User: The target is a helix-hairpin-helix domain-containing protein from Dysosmobacter sp.

Target sequence: MGKRIAAVMEALGIRQVSDLVGRDPEELYRQECLLKGFQEDRCALYVWRTAVYYAEHPEPEAEKLKWWHWKDRPYPPAKEGEQP

Starting nanobody, numbered sequentially along the chain: QVQLVESGGGLVQAGDSLTLSCAASGRTDDIATVGWFRQHPGKEREFVASIEIFFGFPYYADSVKGRFTISRDDVKNMVYLQMNSLKPEDTAVYYCAATDLFFGYRNEDEYDYWGQGTQVTVSS

Backbone model:
């Protein structure tokens, strides 16, 4: 986890936090796996969810900056509550 | 459960460079951000720089931007603070700190683990 992440981020056009705004964590994870040539541990997905949540919330909740918060929670939230 | 040990402090001349190291050990899997703080004589501790471990995004206090660089070595569980163009006002005890919160919090209250500090003295 974290190995070659800089190359993944460059390939995905992510140079700073603001580049994460509007990105889909599931797609970022999928692209990371494709670029690396193997399926990363799912904690990488939870980290992508954390990162996009942070980029999109000016006043983030501290609990939501812990990657394990996102283990069973998609970001953005499931469609029922359709909210940022 | 996480231990942080700083090293690399010392006495240098104004204009010199110095690299501080922070070694993390123990249960580091949940550590998301490592930061450096410093405490000048007789003052409260202030934020210097931080780095988010997974992505490598650095953050700097305005007073050190352009002179200091924070970086990481994930294989060795090390975080480095390279300090260039040192000034006498950089004299302080420098502390490494760690938190399980992502994205570079500047408030010392958000950091759960602290090293013992390393003295940096810059003479004119």
């Amino acid at each position: 986890m974290g190995k070659r992440i800089a190359a993944v981020m460059e390939a995905l056009g992510i140079r700073q936090v603001s580049d994460l705004v509007g990105r889909d964590p599931e797609e970022l994870y999928r692209q990371e796996c494709l670029l690396k040539g193997f399926q990363e541990d799912r904690c990488a997905l939870y980290v992508w969810r954390t990162a996009v949540y942070y980029a999109e919330h000016p006043e983030p909740e501290a609990e939501k900056l812990k990657w394990w918060h996102w283990k069973d929670r998609p970001y953005p939230p499931a469609k029922e509550g359709e909210q940022p | 459960q996480v231990q942080l040990v700083e090293s690399g402090g010392g006495l240098v001349q104004a204009g010199d460079s110095l690299t501080l190291s922070c070694a993390a050990s123990g249960r580091t899997d949940d550590i998301a951000t490592v930061g450096w703080f410093r405490q000048h004589p007789g003052k409260e501790r202030e934020f210097v720089a931080s780095i988010e471990i997974f992505f490598g995004f650095p953050y700097y206090a305005d007073s050190v931007k352009g002179r200091f660089t924070i970086s990481r070595d994930d294989v060795k569980n090390m975080v480095y603070l390279q300090m260039n163009s040192l000034k006498p006002e950089d004299t302080a005890v420098y502390y490494c700190a760690a938190t399980d919160l992502f994205f570079g919090y500047r408030n010392e209250d958000e950091y759960d683990y602290w090293g013992q500090g390393t003295q940096v003295t810059v003479s004119s």

Expert: All structures and binding outcomes here are computational predictions, not assay results.

User: What does D30L/F57L/Y105Q do to the nanobody?

Expert: It is predicted to impair binding. Originally, D30 in CDR1 meets target W68, F57 in CDR2 meets target M9, Q16 and V17, and Y105 in CDR3 meets target L65. The candidate has no reliable pose, and no single mutation can be blamed.

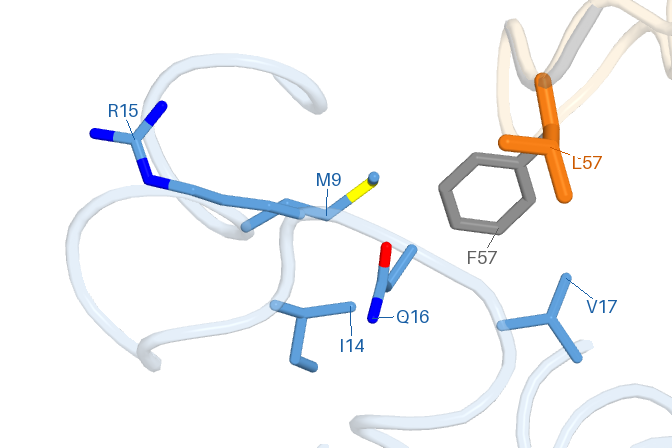
F57L overlaid on the earlier pose near target M9, Q16 and V17, with the old side chain gray, the new orange and target residues blue. Here and below, any dashes link polar atoms that lie close in one sampled model; the discussion ignores those that don't recur across predictions.

User: What about F57Q/Y59F/L101Y?

Expert: This candidate is predicted to bind more weakly. Besides F57, it changes Y59, which grazes target V17 and Y54, and L101, which rests against target A62, L65 and K66. Its placement is uncertain, leaving the cause open.

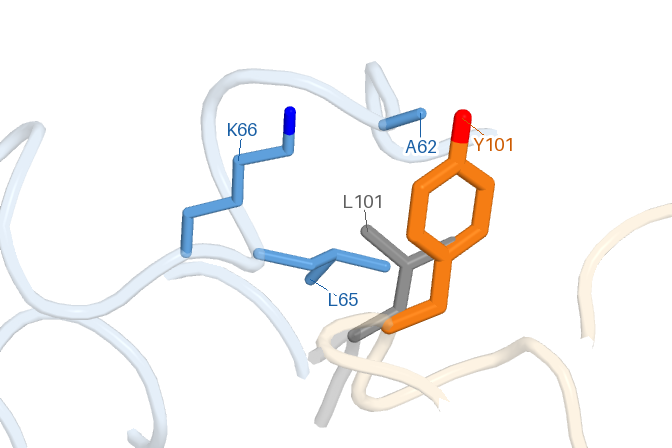
L101Y overlaid on the earlier pose beside target A62, L65 and K66.

User: And F54L alone?

Expert: It is predicted to impair binding. F54 in CDR2 lies against target M1, I5 and V47. Leucine may be too small for that hydrophobic patch, though no dependable pose shows this.

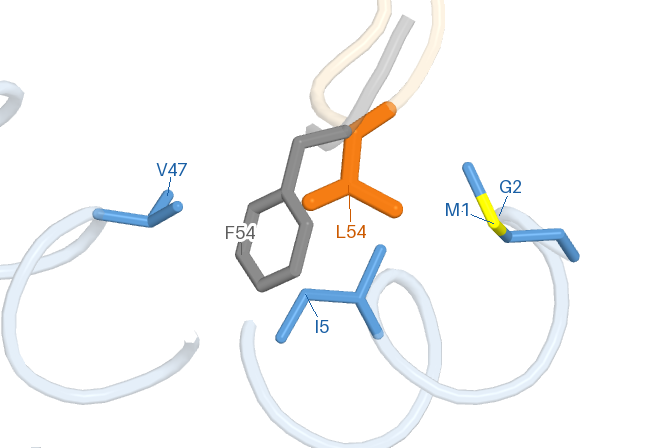
F54L beside target M1, I5 and V47.

User: How does Y105R fare?

Expert: It is predicted to bind more tightly and becomes the current lead. The tyrosine's contact with target L65 gives way to a glancing touch on target P58, which doesn't explain the gain.

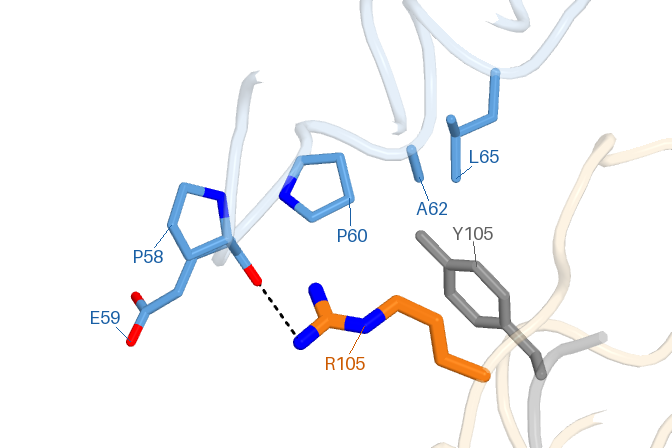
Y105R near target P58 and L65.

User: What if F102L is added?

Expert: It is predicted to improve binding greatly, making this the current lead. This CDR3 residue keeps target V47, T50 and its backbone hydrogen bond to L65, while trading W67 for A51. Binder F54 shifts from target M1 and I5 to W67, and binder D30 and D100 pick up target W68 and K66, respectively. Leucine may let the neighboring loops settle differently.

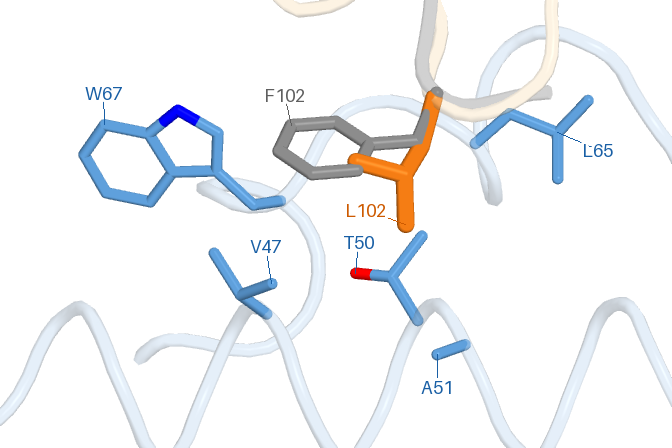
F102L among target V47, T50, A51, L65 and W67.

User: What about F55I/L102F/F103L?

Expert: The candidate is predicted to bind far more weakly, with no trustworthy pose. In the current lead, F55 covers target I5, M9, V47, W48 and A51, while F103 meets target V17, A51 and Y54. Both lose their rings as the favorable L102 is reverted, so the effects can't be separated.

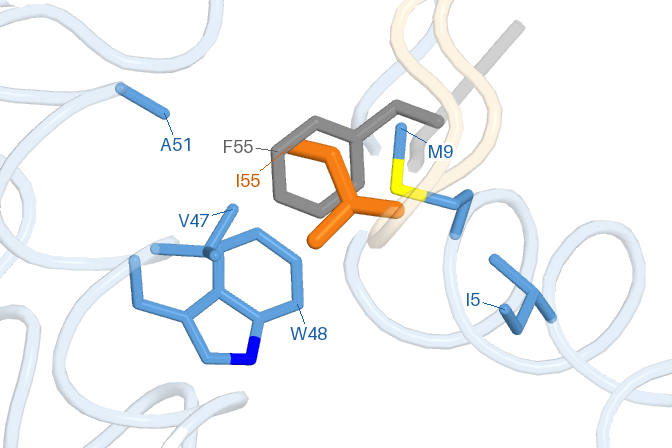
F55I beside target I5, M9, V47, W48 and A51.

User: What does E110Y do?

Expert: It is predicted to improve binding and joins the current lead. The CDR3 glutamate has no lasting target contact, whereas tyrosine reaches target A62 and L65, plausibly burying more nonpolar surface. Binder L102 trades target V47 for W67, and binder F55 and D100 lose target I5 and K66, respectively.

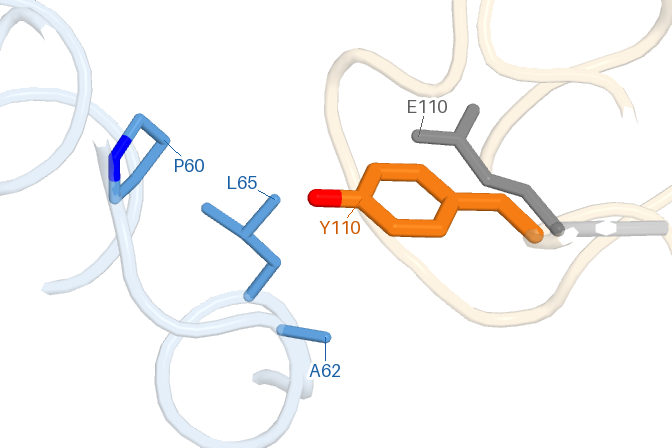
E110Y near target P60, A62 and L65.

User: And F103M?

Expert: Much weaker binding is predicted. Methionine keeps target V17 and Y54 but loses A51. Binder L102 slips from target W67 to A51, and binder R105 loses a hydrogen bond it makes to target Y54 in the current lead. A rigid ring at 103 may support these neighbors better than a flexible chain.

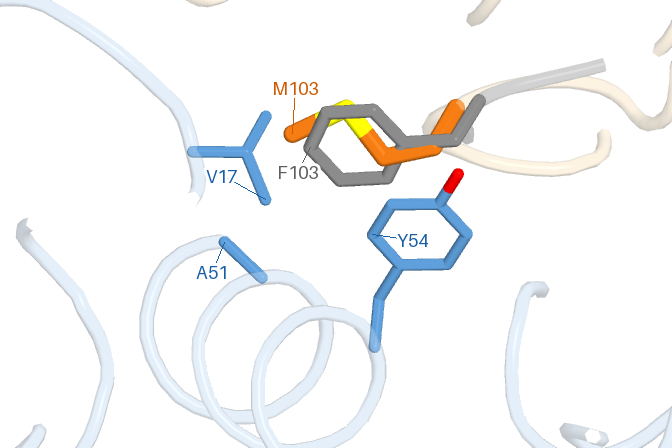
F103M beside target V17, A51 and Y54.

User: How about R105M?

Expert: It is predicted to impair binding severely. Arginine both lies against target Y54 and hydrogen-bonds to it; methionine does neither and only brushes target L65. Binder L102 also loses target W67, and binder F103 loses target V17, suggesting that arginine steadies CDR3.

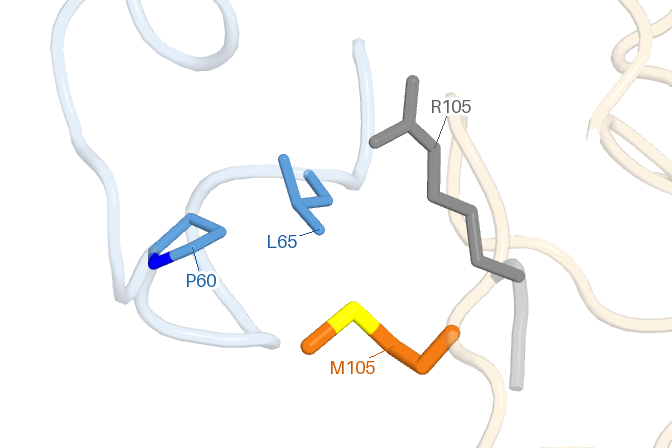
R105M near target P60 and L65, with the old binder overlaid on the new pose.

User: What happens with F103V?

Expert: This candidate is predicted to bind far more weakly. Valine touches target Y54 and L65 but leaves V17 and A51, probably for lack of reach. Binder R105's hydrogen bond disappears, as do binder contacts from L102 to target W67 and Y110 to target A62.

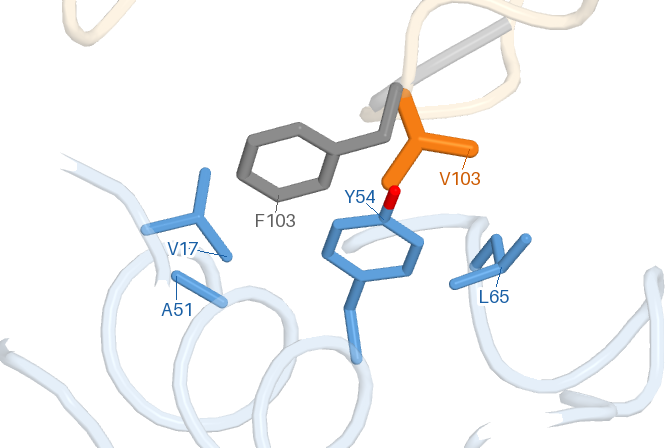
F103V among target V17, A51, Y54 and L65.

User: And R105Y?

Expert: Restoring tyrosine is predicted to impair binding greatly. It still touches target Y54, but without the hydrogen bond, and binder L102 and F103 lose the same contacts as with R105M. Touching Y54 alone seems insufficient.

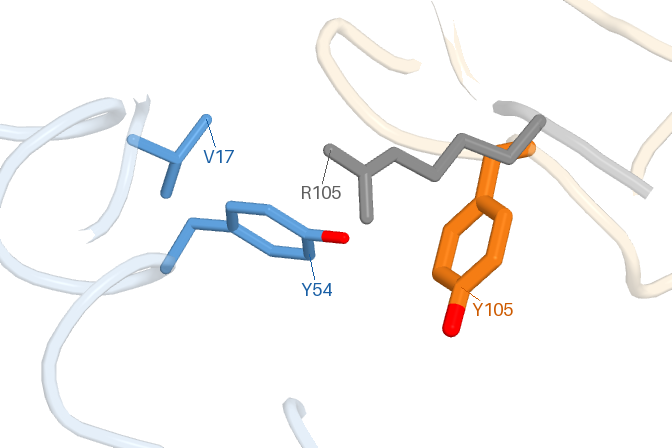
R105Y near target V17 and Y54.

User: What about F55D/R105Y/Y110M?

Expert: It is predicted to bind much more weakly, and its pose is unresolved. It replaces the ring against target M9, V47, W48 and A51 with a charge, and removes the ring against target A62 and L65. Burying aspartate is usually costly, but R105Y is already unfavorable alone.

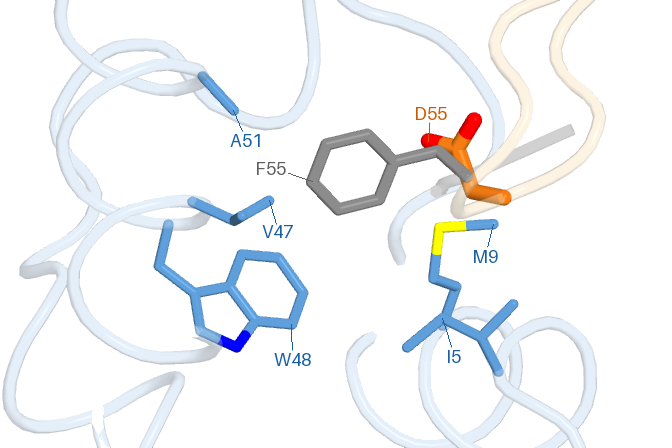
F55D overlaid on the earlier pose near target M9, V47, W48 and A51.

User: How does L101M compare?

Expert: Predicted binding is essentially unchanged, so L101 stays. Methionine meets the same target residues, A62, L65 and K66, suggesting a tolerant site.

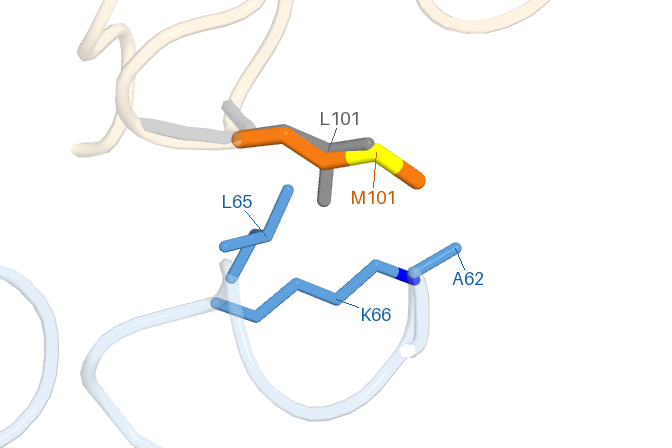
L101M beside target A62, L65 and K66.

User: And L102Y?

Expert: It is predicted to bind about equally well, and the current lead stands. Tyrosine keeps target T50, W67 and the backbone bond to L65, and adds V47. However, binder F54 trades target W67 for I5, and binder D30 loses target W68. Since a ring fits here, smaller size alone doesn't explain the earlier gain from leucine.

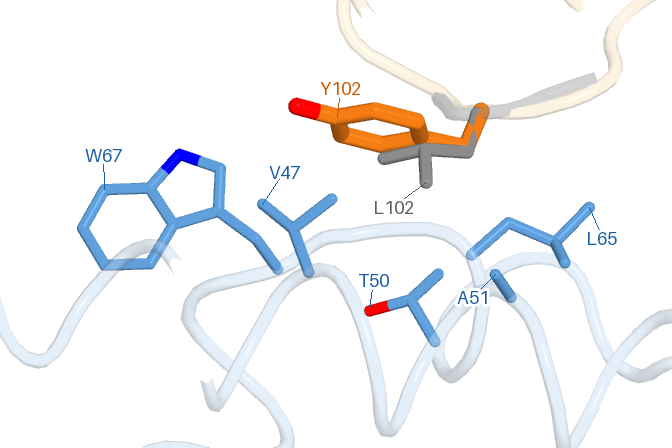
L102Y among target V47, T50, L65 and W67.

User: What does F55L/L101Y/G104A do?

Expert: It is predicted to bind more tightly and becomes the current lead. L55 keeps target M9, V47 and W48, exchanging A51 for I5. Y101 retains leucine's three partners, and position 104 makes no persistent contact before or after. Binder F57 additionally reaches target I14 and L20. Broader hydrophobic coverage may help, but no single mutation can be credited.

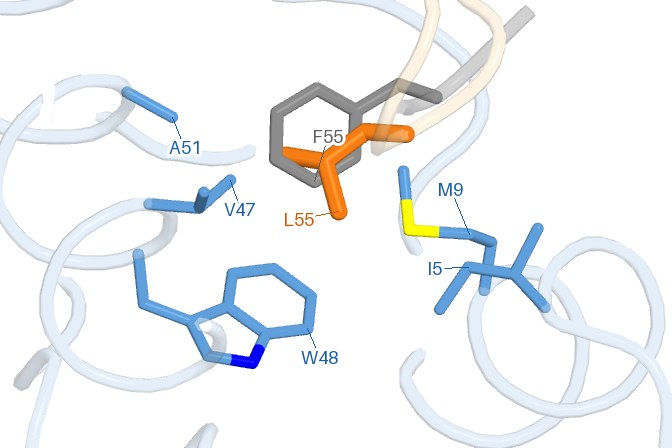
F55L beside target I5, M9, V47, W48 and A51.

User: What about D30Y/F54V/F103Y?

Expert: The combination is predicted to impair binding sharply. Y30 loses target W68, V54 keeps target V47 but loses W67, and Y103 keeps target A51 and Y54 while swapping V17 for T50. Losing both tryptophan contacts could matter, though their share is unknown.

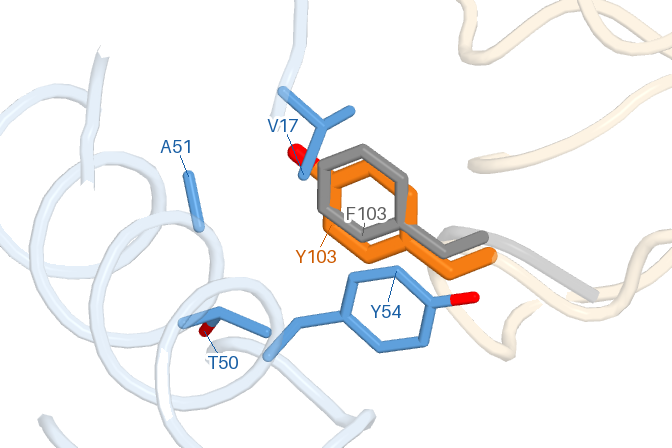
F103Y among target V17, T50, A51 and Y54.

User: Which design comes out best, and what does this target want?

Expert: The best carries F55L/L101Y/F102L/G104A/Y105R/E110Y. It is predicted to bind far more tightly than the start, with a confidently modelled interface.

Final sequence: QVQLVESGGGLVQAGDSLTLSCAASGRTDDIATVGWFRQHPGKEREFVASIEIFLGFPYYADSVKGRFTISRDDVKNMVYLQMNSLKPEDTAVYYCAATDYLFARRNEDYYDYWGQGTQVTVSS

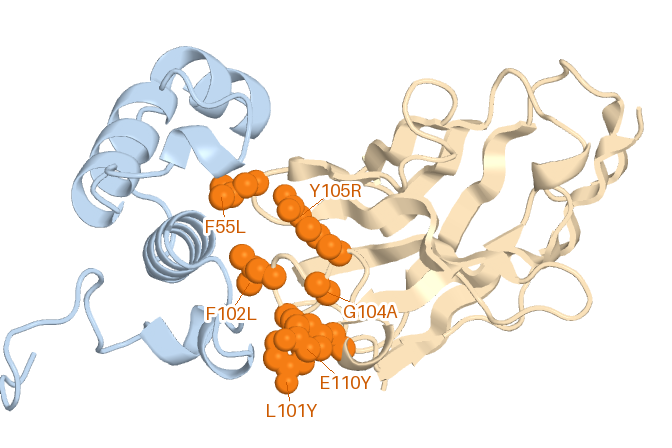
The final complex, with the target pale blue, the binder pale orange and side chains that differ from the start as orange spheres.

The predictions favor hydrophobic coverage of the target's helices. In CDR2, that means phenylalanine at 54 against target V47 and W67, leucine or phenylalanine at 55 against target M9, V47 and W48, and a retained F57 around target M9 and V17.

In CDR3, they favor phenylalanine at 103 against target V17, A51 and Y54, arginine at 105 hydrogen-bonding to target Y54, and tyrosine at 110 against target A62. Position 102 suits leucine or tyrosine, with its backbone bonded to target L65, while 101 accommodates leucine, methionine or tyrosine. Binder D30 and D100 contact target W68, though neither is tested alone.

The predictions argue against shrinking binder F54, replacing F103 with an aliphatic residue, or giving up R105's hydrogen bond. A charge at binder position 55 also looks risky, although that evidence comes only from a combined change.